Changing a nanobody against dTDP-4-dehydrorhamnose reductase

The target is dTDP-4-dehydrorhamnose reductase from Gammaproteobacteria, an enzyme of rhamnose biosynthesis. Its site combines a helical face, a short strand and neighboring loops. All structures and binding outcomes here come from computation, and none has been measured.

Target sequence: MRACLGDQASIIRTAWVYSQHGNNFVKTMLRLMREKDQLGVVYDQVGSPTWARGLAETVWLLAEKMASDMGDVSEKIGSKSQTPIYHWTDAGVASWYDFAVAIQEIALEQGLLDKKIPIYPIPASAYPTPAKRPSYSVLDKTSIETATGVQPQHWRSALIEAVKGISL

Starting nanobody: QVQLAESGGGLVQPGGSLRLSCSASGGIFIFDVVGWYRQAPGKQRELVAAIDMDRYGTTNYADSVKGRFTISRDNVEKRVYLEMNNLKPEDTAVYYCNAYRWGMFYWGQGTQVTVSS

Numbering runs sequentially along each chain, without an antibody scheme. Each step is compared with the parent sequence, the best design so far.

Step 1 combines p.Thr58Ser in CDR2 and p.Phe105Arg in CDR3. Thr58 rests on target Pro130, and Phe105 on target Ile122 and Tyr127. Predicted binding is much weaker, with no reliable pose. Losing a methyl group and putting charge against a nonpolar patch could both contribute.

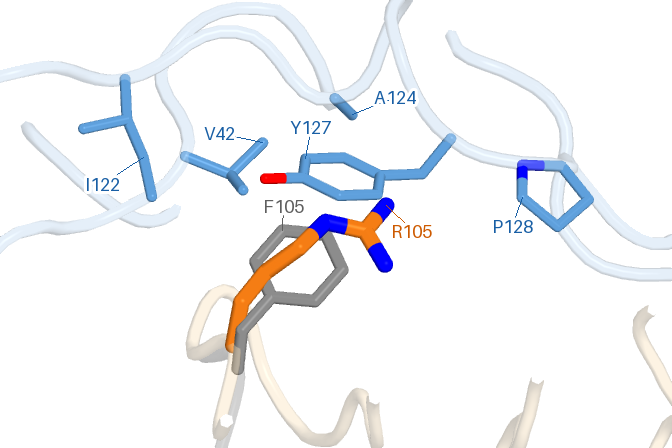
The p.Phe105Arg change near target Ile122 and Tyr127, with the old side chain gray, the new one orange and target residues blue. In every panel, a dashed line is a polar contact in that particular model; some don't hold up in repeat predictions, and the text doesn't count them.

Step 2 makes p.Gly103Ser and p.Tyr106Ile in CDR3. Gly103 shares a backbone hydrogen bond with target Val42, while Tyr106 grazes target Thr28. The variant ranks far lower and cannot be placed with confidence. Glycine may permit a backbone shape or close approach that serine hinders, though neither change is tested alone.

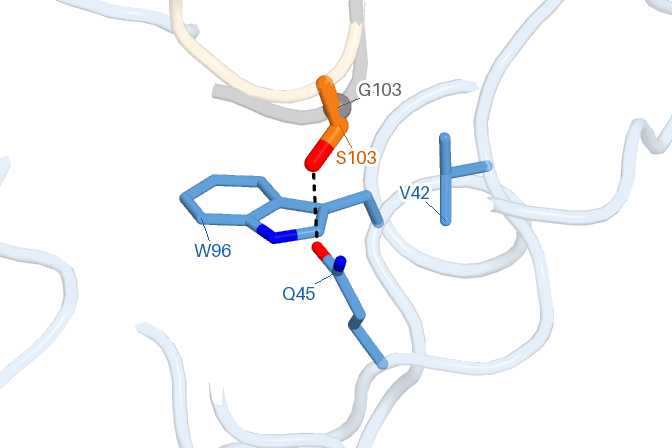
The p.Gly103Ser change beside target Val42, Gln45 and Trp96.

Step 3 brings p.Asp52Gln, p.Thr59Ile and p.Tyr100Lys. In CDR2, Asp52 lies against target Pro130 and forms a salt bridge with Arg133, and Thr59 brushes Pro130. CDR3's Tyr100 hydrogen-bonds to target Gln45. The set is computed to be strongly unfavorable, leaving the pose uncertain. Neutral glutamine cannot keep the salt bridge, and lysine adds positive charge that may suit this surface poorly.

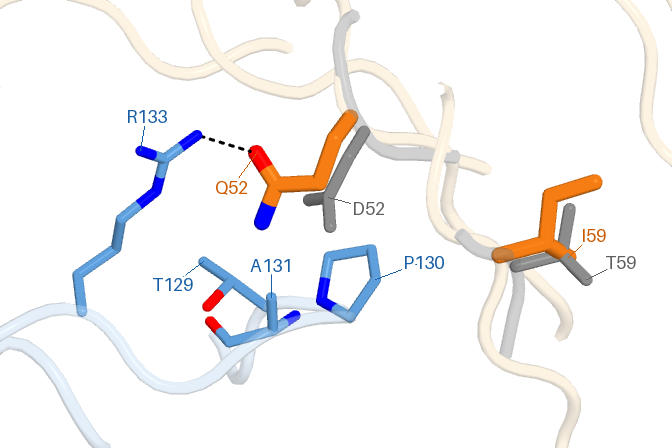
The p.Asp52Gln and p.Thr59Ile changes near target Pro130 and Arg133.

Step 4 pairs p.Ile30Val, at a CDR1 residue only skimming target Asn23, with p.Asp52Glu, at the partner of target Arg133. This design ranks higher and becomes the parent sequence. Glu52 keeps the salt bridge and Pro130 contact, and now touches target Ala131 and hydrogen-bonds to its backbone. Val30 makes no lasting contact, and binder Asp32 loses a backbone hydrogen bond to Arg133. Glutamate's longer reach with the same charge is the likelier source of the gain.

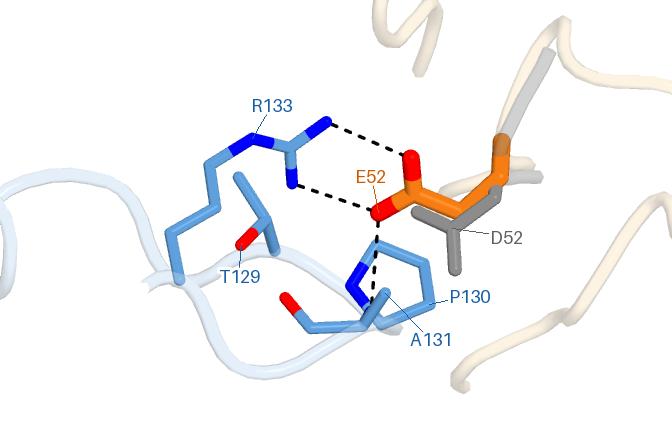
The p.Asp52Glu change beside target Pro130, Ala131 and Arg133.

Step 5 introduces p.Glu52Ile, p.Gly103Thr and p.Tyr106Phe. Glu52 holds target Ala131 and Arg133, Gly103 bonds to Val42, and Tyr106 lightly meets Thr28 and Leu32. Predicted binding is far weaker, and no convincing pose emerges. Isoleucine cannot replace the acid's polar bonds, and branched threonine may crowd the target strand.

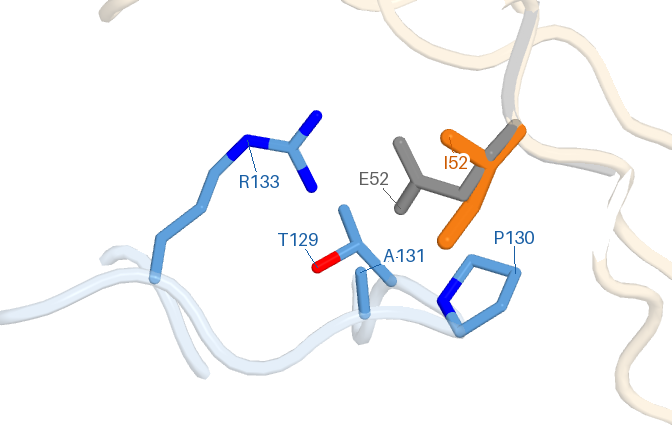
The p.Glu52Ile change near target Ala131 and Arg133, with the variant laid onto the parent's pose.

Step 6 tries p.Ile51Ser, p.Thr58Ser and p.Gly103Ser. Ile51 has only marginal contact with target Pro130, Thr58 leans on it, and Gly103 pairs with Val42. The design ranks much lower, again without a dependable pose. The serines at 58 and 103 remain suspects, and shrinking Ile51 might also loosen the nanobody's core.

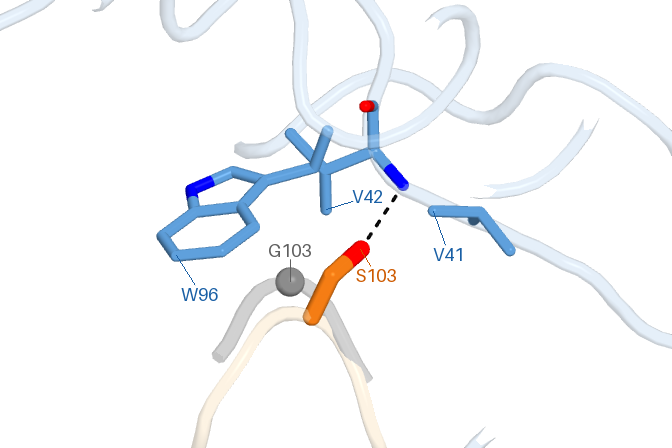
The p.Gly103Ser change next to target Val41, Val42 and Trp96.

Step 7 consists of p.Asp32Glu, p.Glu52Gln and p.Arg101Lys. Asp32 sits at the fringe of target Arg133, Glu52 bridges to it, and Arg101 brushes target Asn23. Together they are computed to be unfavorable. Glu32 and Lys101 stay peripheral, while Gln52 retains only packing on Ala131. Binder Thr58 leaves Pro130, although Tyr37 gains a hydrogen bond to the backbone of target Pro128. Since glutamine is about glutamate's size, the lost charge probably matters.

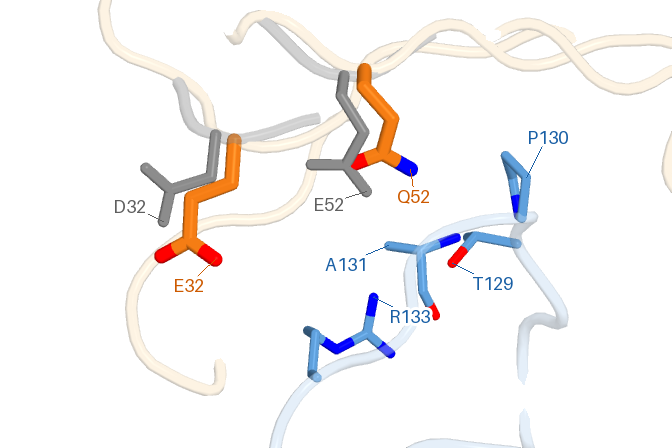
The p.Glu52Gln and p.Asp32Glu changes around target Ala131 and Arg133.

Step 8 alters CDR3 with p.Tyr100Arg, p.Trp102Tyr and p.Tyr106Ser. Tyr100 bonds to target Gln45, Trp102 nestles against Asn23, Asn24, Phe25 and Trp96, and Tyr106 skirts Thr28 and Leu32. Predicted binding is markedly weaker. Arg100 keeps the hydrogen bond but approaches the like charge of target Arg133. Tyr102 misses Asn23, Ser106 has no consistent contact, and binder Met104 trades target Val41 for Leu32. Repulsion and reduced aromatic surface are both plausible causes.

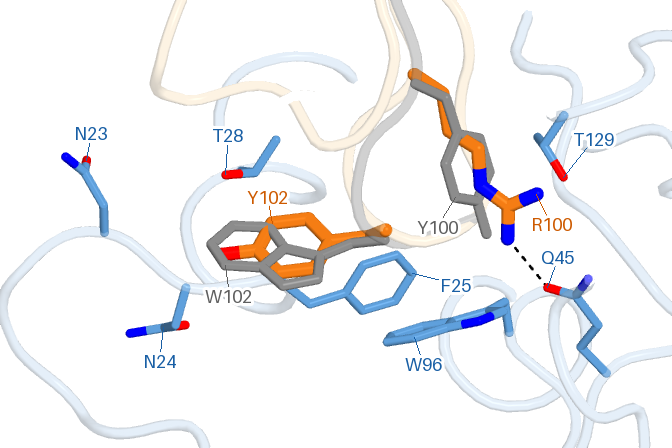
The p.Trp102Tyr and p.Tyr100Arg changes among target Asn23, Phe25, Gln45 and Trp96.

Step 9 applies p.Thr58Ile, p.Met104Phe and p.Phe105Gly. Thr58 contacts target Pro130, Met104 lies on Met29 and Val41, and Phe105 covers Ile122 and Tyr127. Predicted binding is stronger, and all three changes pass into the parent sequence. Ile58 stays on Pro130, Phe104 spreads across Met29, Leu32 and Leu39, and Gly105 scarcely reaches Tyr127. Binder Tyr37 shifts from Tyr127 to Pro128, joined by Leu47. Binder Asn98 and Tyr100 now rest on Tyr127, and Tyr100 gives up its Gln45 bond. The new ring may fill the hydrophobic patch better while glycine lets neighbors settle, but their shares cannot be separated.

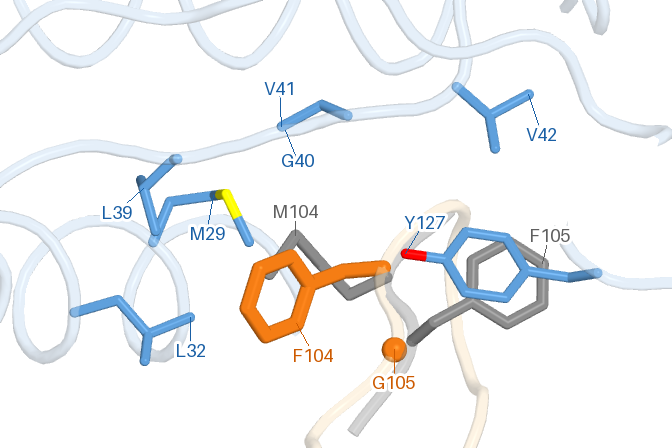
The p.Met104Phe and p.Phe105Gly changes near target Met29, Leu32, Leu39 and Tyr127.

Step 10 joins p.Asp32Tyr and p.Tyr106Arg. Asp32 hardly meets target Arg133, whereas Tyr106 now sits on target Leu32. The pair ranks far lower. Tyr32 remains marginal, and Arg106 leaves Leu32 and only grazes Thr28. Lost nonpolar packing, or the removal of an acid near Arg133, may be responsible.

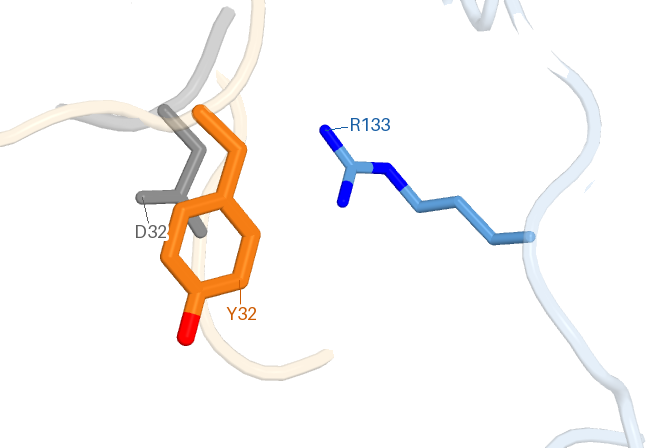
The p.Asp32Tyr change near target Arg133.

Step 11 uses p.Tyr100Ile and p.Phe104Ile, replacing the rings against target Tyr127 and the Met29, Leu32 and Leu39 patch, respectively. This is computed to be highly unfavorable. Ile100 still meets Tyr127, but Ile104 reaches only Met29 and Val41. Binder Asn98 and Tyr106 also lose their packing. Hydrophobicity alone seems insufficient without the breadth of a ring.

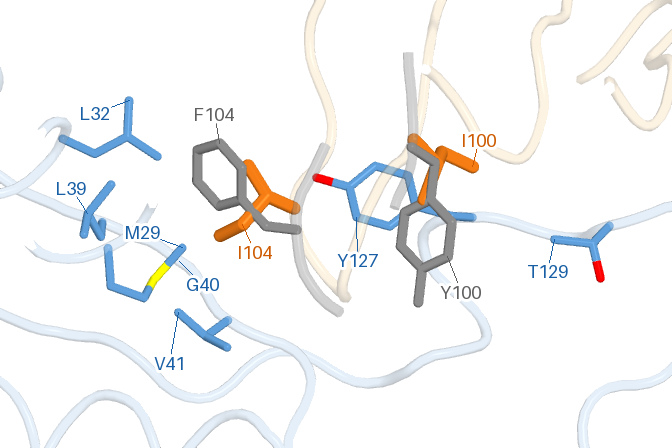
The p.Phe104Ile and p.Tyr100Ile changes beside target Met29, Leu32, Val41 and Tyr127.

Step 12 makes p.Trp102Leu and p.Phe104Met. Trp102 occupies the surface around target Phe25 and Trp96, and Phe104 the patch around Met29. Predicted binding is much weaker, with no trustworthy pose. Earlier designs could be placed with Met104, which casts suspicion on the loss of tryptophan, although they also had Phe105.

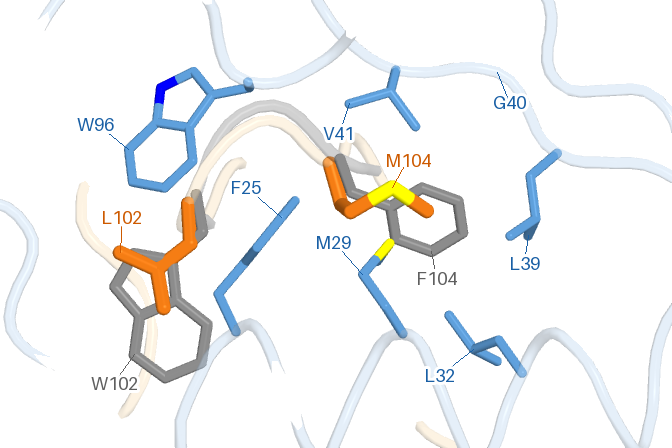
The p.Trp102Leu and p.Phe104Met changes near target Phe25, Met29, Leu39 and Trp96.

Step 13 groups p.Asp32Tyr, p.Trp102Ile and p.Gly103Asn. Asp32 borders target Arg133, Trp102 contacts Phe25 and its neighbors, and Gly103 bonds to Val42. The variant ranks far below the parent sequence and has no well-defined pose. Replacing the large ring and the adjacent glycine probably disrupts the fit of CDR3.

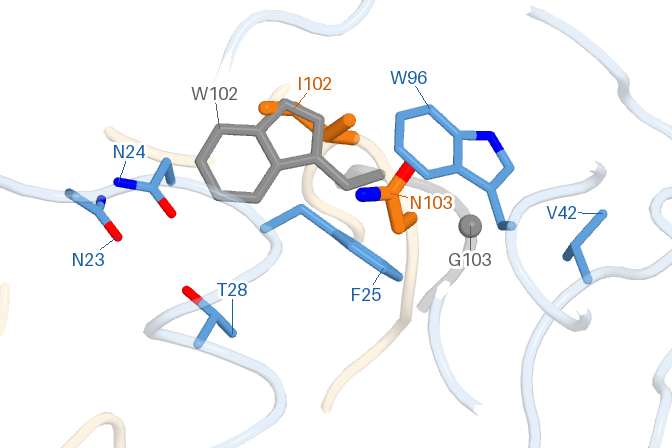
The p.Trp102Ile and p.Gly103Asn changes near target Phe25, Val42 and Trp96, with the variant laid onto the parent's pose.

Step 14 combines p.Ile51Thr, at the edge of target Pro130, with p.Gly103Arg, at the backbone link to Val42. The result is computed to be strongly unfavorable. Thr51 stays peripheral. Arg103 touches target Val42, Gln45 and Trp96 and hydrogen-bonds to Gln45, but the backbone link is gone. Binder Trp102 moves from Asn23 and Trp96 toward Thr28, and Tyr37 leaves Pro128. The long side chain appears to gain contacts by displacing its neighbor.

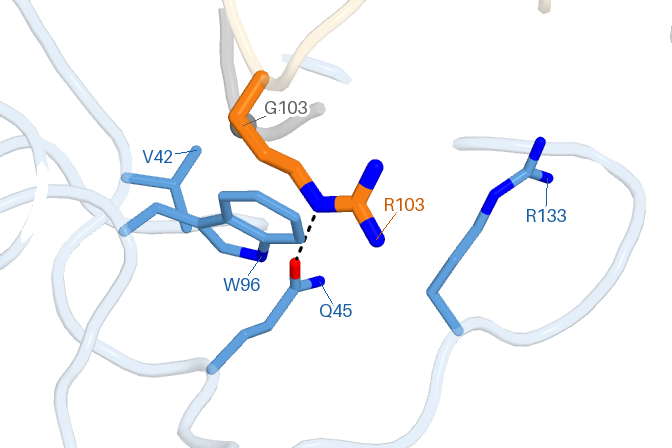
The p.Gly103Arg change among target Val42, Gln45 and Trp96.

Step 15 introduces p.Trp102Phe and p.Phe104Leu. Trp102 spans target Asn23 to Phe25 and Trp96, while Phe104 covers Met29, Leu32 and Leu39. Predicted binding is far weaker. Phe102 loses Asn23, and Leu104 keeps only Met29. Binder Tyr100 picks up Val42 and regains its Gln45 bond, but Asn98 and Tyr106 lose their packing. The smaller side chains likely leave both surfaces underfilled.

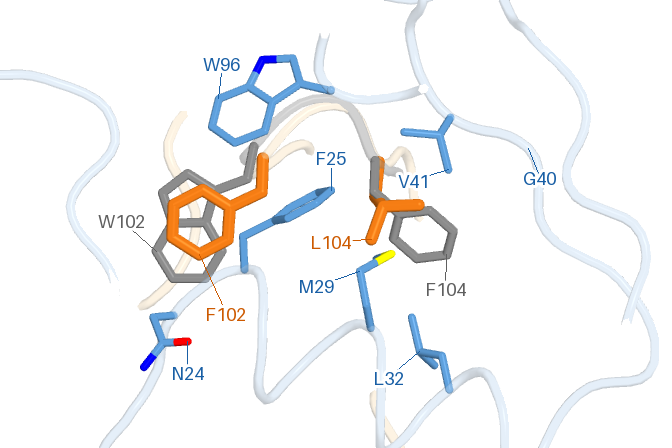
The p.Trp102Phe and p.Phe104Leu changes beside target Phe25, Met29, Leu32 and Trp96.

Step 16 makes p.Val33Ile in CDR1 and p.Ile58Val in CDR2, whose old side chains rest on target Thr129 and Pro130, respectively. The design ranks much lower. Ile33 adds Pro130, Val58 keeps it, and binder Tyr100 engages Val42 and Gln45, while Glu52 loses its packing on Ala131. These modest shifts do not explain so large a drop.

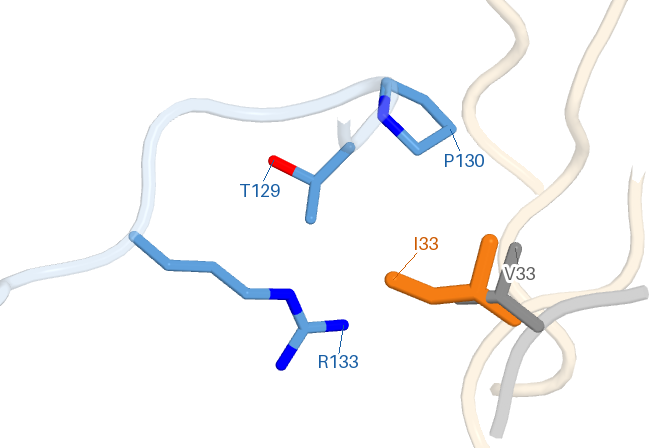
The p.Val33Ile change next to target Thr129, Pro130 and Arg133.

The best design comes from step 9 and carries p.Ile30Val, p.Asp52Glu, p.Thr58Ile, p.Met104Phe and p.Phe105Gly. It ranks far higher than the starting nanobody, with a confidently predicted interface.

Final nanobody: QVQLAESGGGLVQPGGSLRLSCSASGGIFVFDVVGWYRQAPGKQRELVAAIEMDRYGITNYADSVKGRFTISRDNVEKRVYLEMNNLKPEDTAVYYCNAYRWGFGYWGQGTQVTVSS

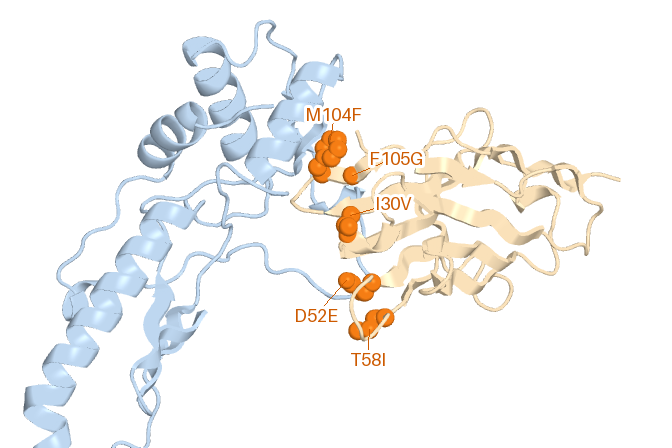
The whole final complex, with the target pale blue, the binder pale orange and side chains that differ from the start as orange spheres.

Because every step combines changes, preferences at single positions are inferences. In CDR3, the predictions favor tryptophan at 102 against target Phe25 and Trp96, glycine at 103 for the backbone bond to Val42, and phenylalanine at 104 over Met29, Leu32 and Leu39. Tyrosines at 100 and 106 suit target Tyr127 and Leu32, while 105 can be glycine in this setting.

Along the target loop from Tyr127 to Arg133, the predictions favor an acid at binder position 52, preferably glutamate, with Val33 and Ile58 resting on Thr129 and Pro130. Framework Tyr37, Leu47 and Trp107 supply further packing. They argue against any side chain at 103, smaller residues at 102 or 104, a neutral residue at 52, and added positive charge near target Arg133.